User: The target is a bacterial nitroreductase family protein.

Target sequence: MELEDAIVKRRSVKKFDPEFHLNDAQVERLIALALLSPTAFNIQNWRFLWLSDLDLRLEFRKIAWDQAQVTDASAFILIAADLKAWDRDPERYWRAQPDFAKTVVPAMGQYYRGKERIQRDEAMRSAGIAAQTLMLAAKGMGLDSCPMTGFNCDAAGLLVKLPKDYCLTMAVAIGRALEPANARGGQLPLSEVFFKNRFP

Starting binder: MEEDLSEEEKKKLEKAAEELMEMVMGILINAAFDGGMDEDEVIKDMEAAIEELAKKYGLSAKVVEALKKKLMKELKKM

Predicted starting complex, target first:
């Protein structure tokens, strides 16, 4: 599938075929493609959690207000971020460019240290980029997806033993649509969302 | 109907109603990511949420009806 077609055809599918399964290699391939997403300073602060155990997915479904895609999709991926990734041996993010790391690692530390809002902004930005990459990769493989943020984050964190200094950002259900997505709600006109030089 | 509830029932209704609204927002957010929504399916999910809250808080049929009324009022505002 061509990239533009994947962008046009990707929808938030609500009803998944519970008999359609993905193997481990397919899920790992999807994650590997999502890992090619860009991140500031290459900090790769995203942490993907694949909920593969049915009992765990049933528990999460309760936390997600009984939304069927949590259990009925072939894969359910919870996306967290490590808010302190900038301070976890950051030279490793630049192993292929060790001379450049000598500049970038101190700059990264200066940018994030003591700045919780910036750390959280980066976590949400990078997770959103990775989630869209994941959903487009799924579409390119002939799959369907559903992004989710409507769940009890505190309960979800307890359920999955979210580490200290991680935050939950969103989830993505991946599988085969049982029904097409509902019609789009509509797109704002380009003039409302795209401007040249300055805002009006 | 709410004026007929005991003080204990009113407290249970208040707690359940607050939790229901959080659940309803989560359901609506997920249903509307691309703007597409199956209203009948969303209502079914909301009814299941009310049943879960009824079990959690031990709600009487009177309190469940009061909770359903609150939900239907909020849905009509949409």
């Amino acid at each position: 599938m061509e990239l533009e077609d994947a962008i046009v055809k990707r929808r938030s599918v609500k009803k998944f075929d519970p008999e359609f399964h993905l193997n481990d290699a397919q899920v790992e391939r999807l994650i590997a493609l999502a890992l090619l997403s860009p991140t500031a300073f290459n900090i790769q602060n995203w942490r993907f959690l694949w909920l593969s155990d049915l009992d765990l997915r049933l528990e999460f479904r309760k936390i997600a207000w009984d939304q069927a895609q949590v259990t009925d999709a072939s894969a359910f991926i919870l996306i967290a971020a490590d808010l302190k990734a900038w301070d976890r041996d950051p030279e490793r993010y630049w192993r292929a460019q060790p001379d450049f790391a000598k500049t970038v690692v101190p700059a990264m530390g200066q940018y994030y240290r003591g700045k919780e809002r910036i750390q959280r902004d980066e976590a949400m930005r990078s997770a959103g980029i990775a989630a869209q990459t994941l959903m487009l990769a799924a579409k390119g493989m002939g799959l369907d997806s559903c992004p989710m943020t409507g769940f009890n984050c505190d309960a979800a964190g307890l359920l999955v033993k979210l580490p200290k200094d991680y935050c939950l950002t969103m989830a993505v259900a991946i599988g085969r649509a049982l029904e097409p997505a509902n019609a789009r709600g509509g797109q704002l006109p380009l003039s409302e969302v795209f401007f040249k030089n300055r805002f009006p | 109907m709410e004026e007929d509830l005991s003080e204990e029932e009113k407290k249970k209704l208040e707690k359940a109603a607050e939790e229901l609204m959080e659940m309803v927002m989560g359901i609506l957010i997920n249903a509307a990511f691309d703007g597409g929504m199956d209203e009948d399916e969303v209502i079914k999910d909301m009814e299941a949420a009310i049943e879960e809250l009824a079990k959690k808080y031990g709600l009487s049929a009177k309190v469940v009806e009061a909770l359903k009324k609150k939900l239907m009022k909020e849905l009509k505002k949409m």

All structures and binding changes here are computed predictions, not measurements.

Tell me if the binder change E52D compromises binding.

Model: No, predicted binding is intact. Binder E52, in helix 2, only grazes target K62, and the shorter aspartate has no steady contact, so there seems little to lose. The starting design remains the incumbent, the best so far.

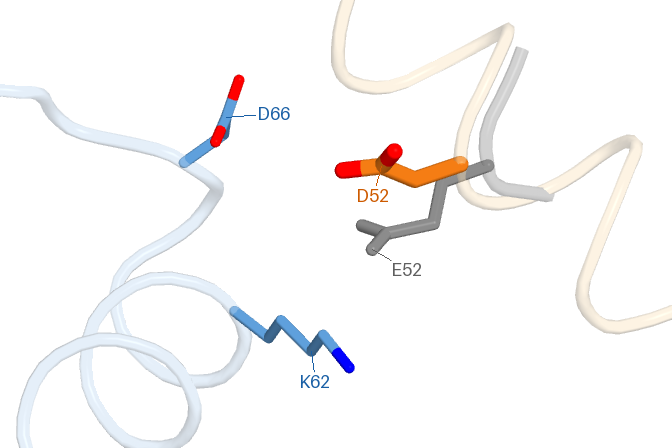
E52D near target K62 and D66, with the old side chain gray, the new one orange and target residues blue. Each close-up shows one of several predicted models, with close polar atoms joined by dashes; a bond that most other predictions lack is treated as absent in the text.

User: Relative to the incumbent, is M37F+D38N+E41N a tighter or a looser binder?

Model: Looser, by prediction, so it is dropped. Binder loop residues M37 and D38 brush target N182, while binder E41 forms a salt bridge with target K15. The variant has no reliable pose. Removing negative charge near a lysine may hurt, but no change is isolated.

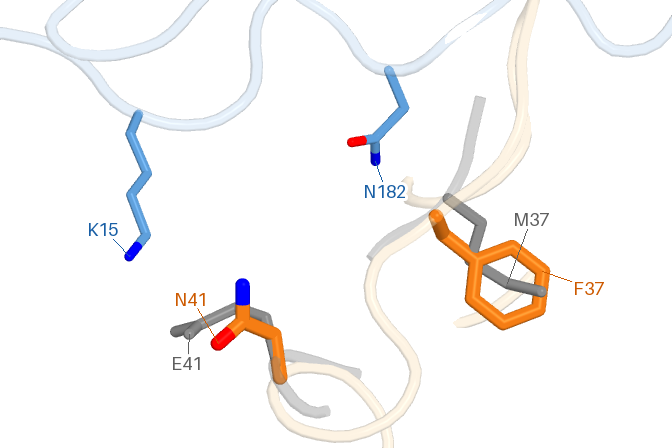
E41N and M37F with target K15 and N182.

User: Would N30D+M37E likely compromise the binder's hold?

Model: Unlikely; the modelled hold stays about the same, and the incumbent stands. In helix 1, binder D30 keeps the asparagine's hydrogen bonds to target Q67 and the backbone of T149 and G150, and its own backbone bonds to target K14. Binder E37, like the methionine, only skims target N182, and binder E41 stops packing against target K15.

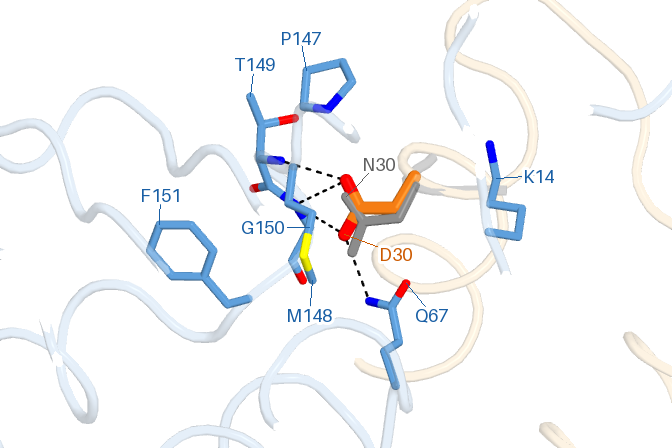
N30D among target K14, Q67, M148, T149 and G150.

User: How does D34Y+G36F stack up against the incumbent?

Model: Behind it in predicted binding, so it is set aside. Binder D34 forms salt bridges with target R10 and R11 and hydrogen bonds with S12, while binder G36 lies lightly against target N182, A183 and G185. The variant cannot be placed confidently; lost charge, added bulk or both could be responsible.

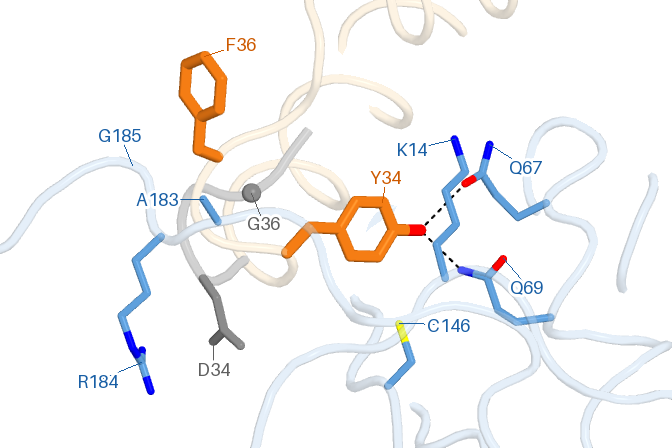
D34Y+G36F with target K14, Q67, A183, R184 and G185.

User: Determine whether G26L retains, exceeds or falls short of the incumbent's binding.

Model: It falls short in the prediction and is not kept. Binder G26, in helix 1, has marginal contact with target W65, Q67 and G150. With no trustworthy pose for the leucine variant, the contacts do not explain the loss.

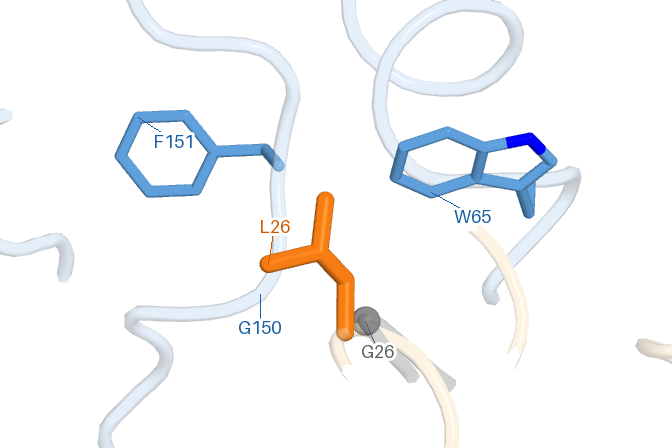
G26L beside target W65, G150 and F151.

User: True or false: G26L+N30D+M37E binds less tightly than the incumbent.

Model: False; it is predicted to bind more tightly and becomes the incumbent. Binder L26 now rests against target W65 and G150, which glycine hardly reached. Binder D30 keeps that position's hydrogen bonds and adds one from its backbone to target K14, and binder E37 forms a salt bridge with the same lysine. Binder D38 gains a hydrogen bond to target N182, while binder E41 loses its packing against target K15.

Neither G26L nor N30D+M37E helps separately, so the changes appear to cooperate. Perhaps the acids settle the binder into a position where leucine fits.

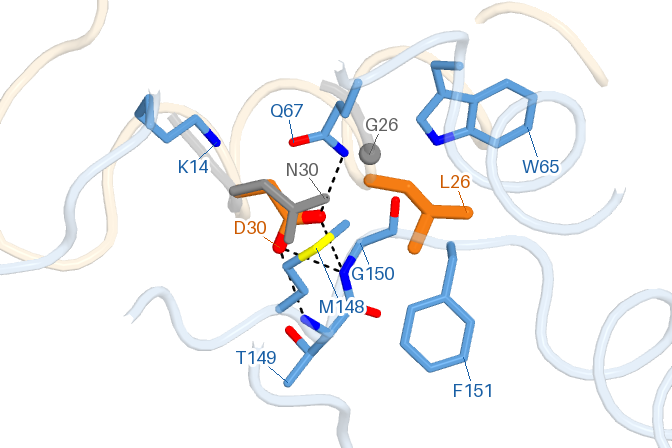
N30D and G26L with target K14, W65, Q67 and G150.

User: Tell me if I29Q+E52Q compromises binding.

Model: It doesn't; it strengthens predicted binding, and both changes carry forward. Binder I29 only grazes target T149 and G150, whereas Q29 packs against T149 and hydrogen bonds to it. Binder Q52 turns glancing contacts into a hydrogen bond to the target's K62 backbone and packing against W65, though binder D34 loses a backbone bond to target R11. Glutamine can donate side-chain hydrogen bonds, unlike either old residue, which may help at either site.

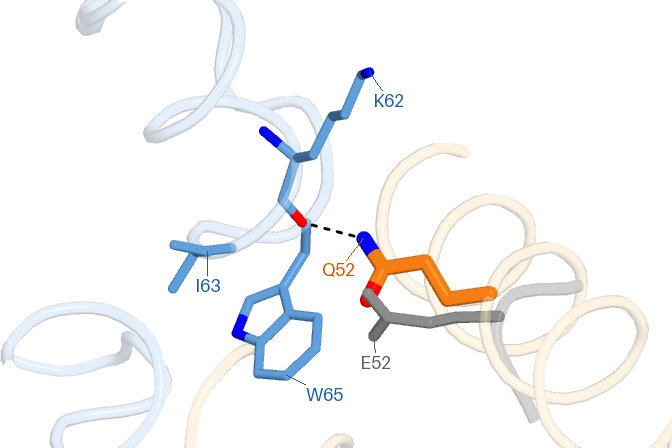
E52Q with target K62, I63 and W65.

User: Is I27L+E37P+A48K tighter or looser than the incumbent?

Model: Far looser, by prediction, and it is discarded. In the incumbent, binder I27 leans on target W65, binder A48 brushes target W65 and D66, and binder E37 now only skims target K14 and N182. The variant has no dependable pose. Proline might distort the loop or lysine crowd the tryptophan, but the causes cannot be separated.

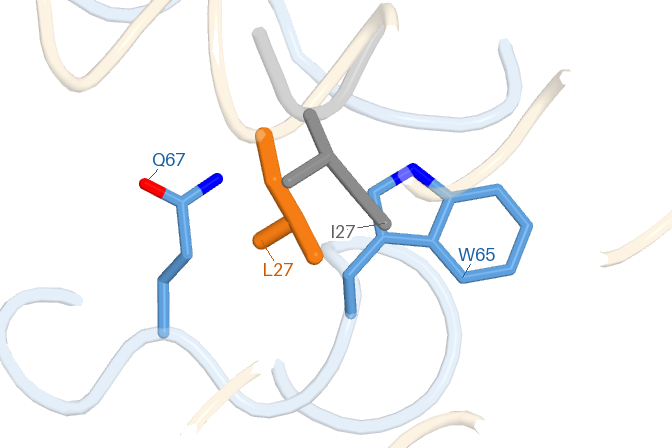
I27L beside target W65 and Q67.

User: Would D34Q likely compromise the hold?

Model: Yes, the predicted loss is large, so D34 stays. In the incumbent this binder aspartate pairs with target R10, R11 and R184, and hydrogen bonds to target S12 and, backbone to backbone, G185. No convincing pose emerges with glutamine. It is longer and neutral, so this arginine-rich site probably needs a compact negative charge.

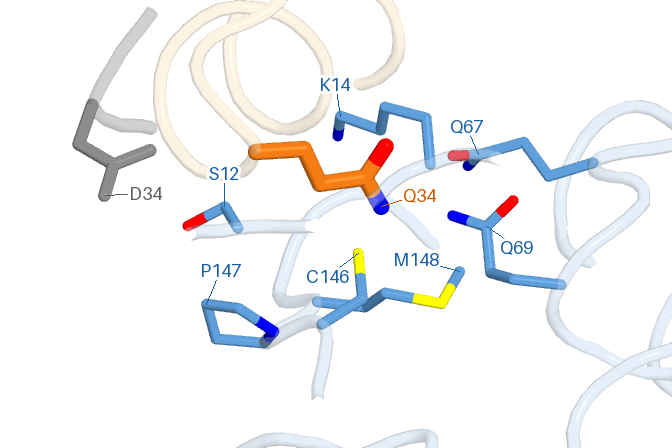
D34Q, laid onto the earlier design's pose, with target S12, K14, Q67 and P147.

User: How does I27L+E37R+E41I stack up against the incumbent?

Model: Far behind it in computed binding, so it is dropped. The changes reshape a side chain touching target W65, put a positive charge near target K14 and remove the acid paired with target K15. Any of these could contribute, and the variant's pose is too uncertain to say which.

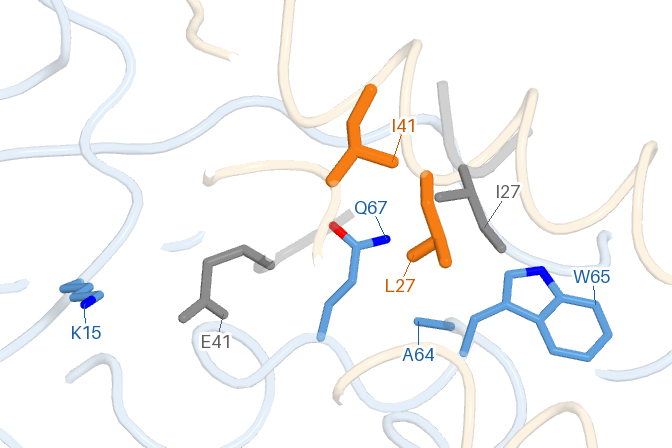
I27L and E41I with target K15, W65 and Q67.

User: Does L26A+E37L retain, exceed or fall short of the incumbent's binding?

Model: It falls far short in the prediction, and the incumbent stays. Binder A26 still touches target W65 and G150, while binder L37 grazes target N182 and A183 and no longer K14. Binder Q29 and D30 lose packing against target T149 and G150 respectively, and binder D34 loses its backbone bond to target G185, though it gains packing against R11. These scattered shifts suggest a poorer overall fit, attributable to neither change alone.

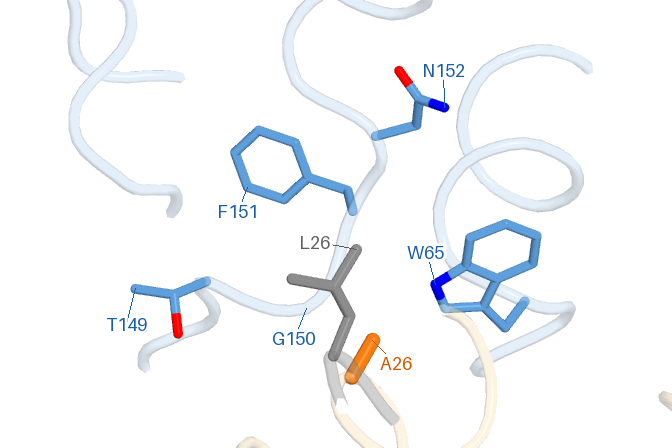
L26A with target W65, T149, G150 and F151.

User: True or false: E37V binds less tightly than the incumbent.

Model: True, it is predicted to bind much less tightly, so E37 stays. This binder glutamate hardly touches target K14 and N182 in the incumbent, and the valine variant cannot be placed reliably, so contacts alone do not explain the size of the loss. Attraction to the lysine may matter, or branched valine may suit the loop poorly.

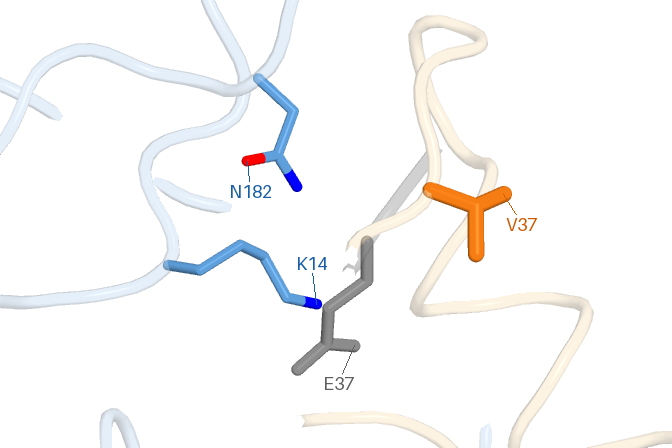
E37V near target K14 and N182.

User: Tell me if D30S compromises binding.

Model: Yes, modelled binding is severely compromised, and the change is rejected. Binder D30 hydrogen bonds to target K14, Q67 and the backbone of T149 and G150, and nestles against target M148. The variant has no credible pose; serine is plausibly too short to span that network, and it also lacks the charge.

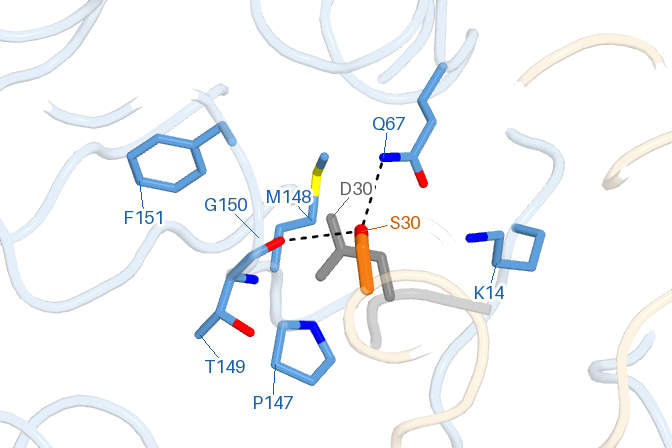
D30S among target K14, Q67, M148, T149 and G150.

User: Relative to the incumbent, is F33W tighter or looser?

Model: Tighter, by prediction, making it the new incumbent. Binder W33 keeps phenylalanine's packing against target P147, M148 and T149 and adds a hydrogen bond to the P147 backbone. The indole NH, which phenylalanine lacks, probably explains the gain. Binder D34 and E41 also gain packing against target R11 and K15 respectively, while binder Q29 loses its packing against target T149.

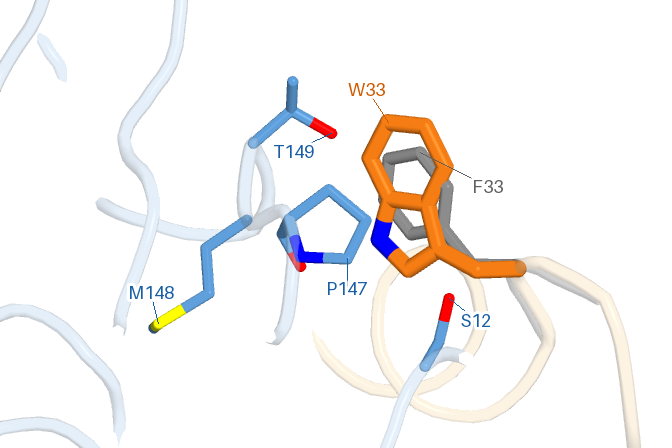
F33W with target S12, P147, M148 and T149.

User: Would D45H likely compromise the hold?

Model: Unlikely; the hold is predicted to tighten greatly, and H45 carries forward. Binder D45, in helix 2, only brushes target W65, D66 and Q67. Histidine hydrogen bonds to the W65 backbone and lies against Q67. Binder A48 and A49 also close onto target W65, as binder Q52 stops packing there. Helix 2 seems to seat better, perhaps helped by removing an acid near target D66.

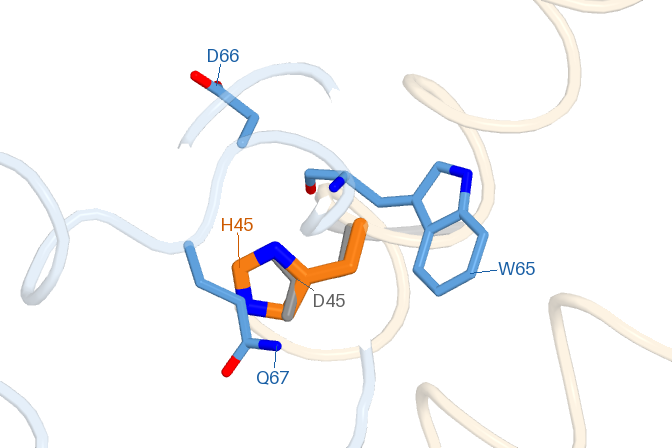
D45H beside target W65, D66 and Q67.

User: How does D30N+E37Q stack up against the incumbent?

Model: Behind it in predicted binding, so both acids stay. Binder N30 keeps hydrogen bonds to target K14 and Q67 but loses those to the target's T149 and G150 backbone. Binder Q37 still touches target K14, without the salt bridge, and binder W33 loses its hydrogen bond to target P147. The amides roughly preserve shape, which suggests that charge matters at one or both positions.

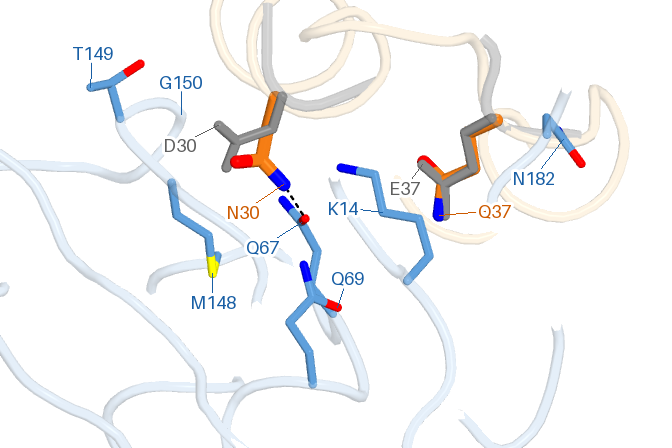
D30N+E37Q with target K14, Q67, T149, G150 and N182.

User: Determine whether E41A retains, exceeds or falls short of the incumbent's binding.

Model: It retains it in the prediction, leaving the incumbent unchanged. Binder A41 has no steady contact, so the glutamate's salt bridge to target K15 disappears. Binder D38 pairs with that lysine instead, which may compensate.

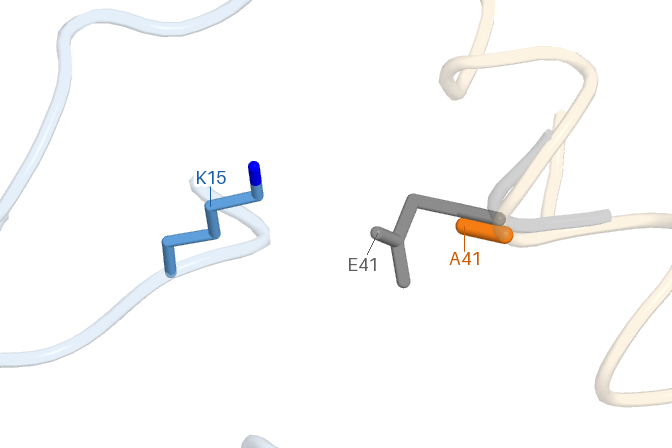
E41A near target K15.

User: Which design is best overall, and what does this target want from a binder?

Model: The best carries G26L+I29Q+N30D+F33W+M37E+D45H+E52Q. It is predicted to bind far better than the start, with a confidently modelled interface.

Final binder: MEEDLSEEEKKKLEKAAEELMEMVMLILQDAAWDGGEDEDEVIKHMEAAIEQLAKKYGLSAKVVEALKKKLMKELKKM

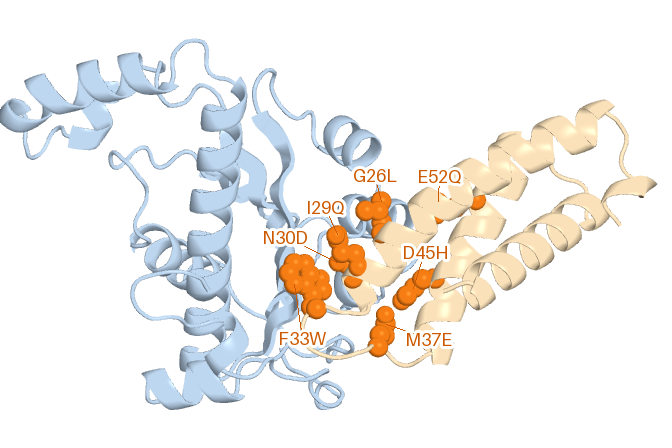
The final complex, with the target pale blue, the binder pale orange and side chains that differ from the start as orange spheres.

The predictions favor acidic binder residues facing the target's basic loop: D34 at target R10, R11 and S12, and E37 at target K14. They also favor binder D30, which links target K14, Q67 and the T149 and G150 backbone. Binder E41 looks dispensable, at least with D38 available to meet target K15.

Around target W65, they favor nonpolar packing from binder M23, L26, I27, A48 and A49, although the gain with L26 appears only alongside N30D+M37E. They also favor rings that both pack and hydrogen bond to the target's backbone: binder W33 at target P147, and binder H45 at target W65 and Q67. Binder Q29 and Q52, tested together, add bonds to target T149 and K62.

The clearest things to avoid in the binder, by these predictions, are a neutral replacement for D34, a short serine at 30 and valine at 37. Proline, arginine and leucine at 37 also accompany large predicted losses, though only in combination with other changes.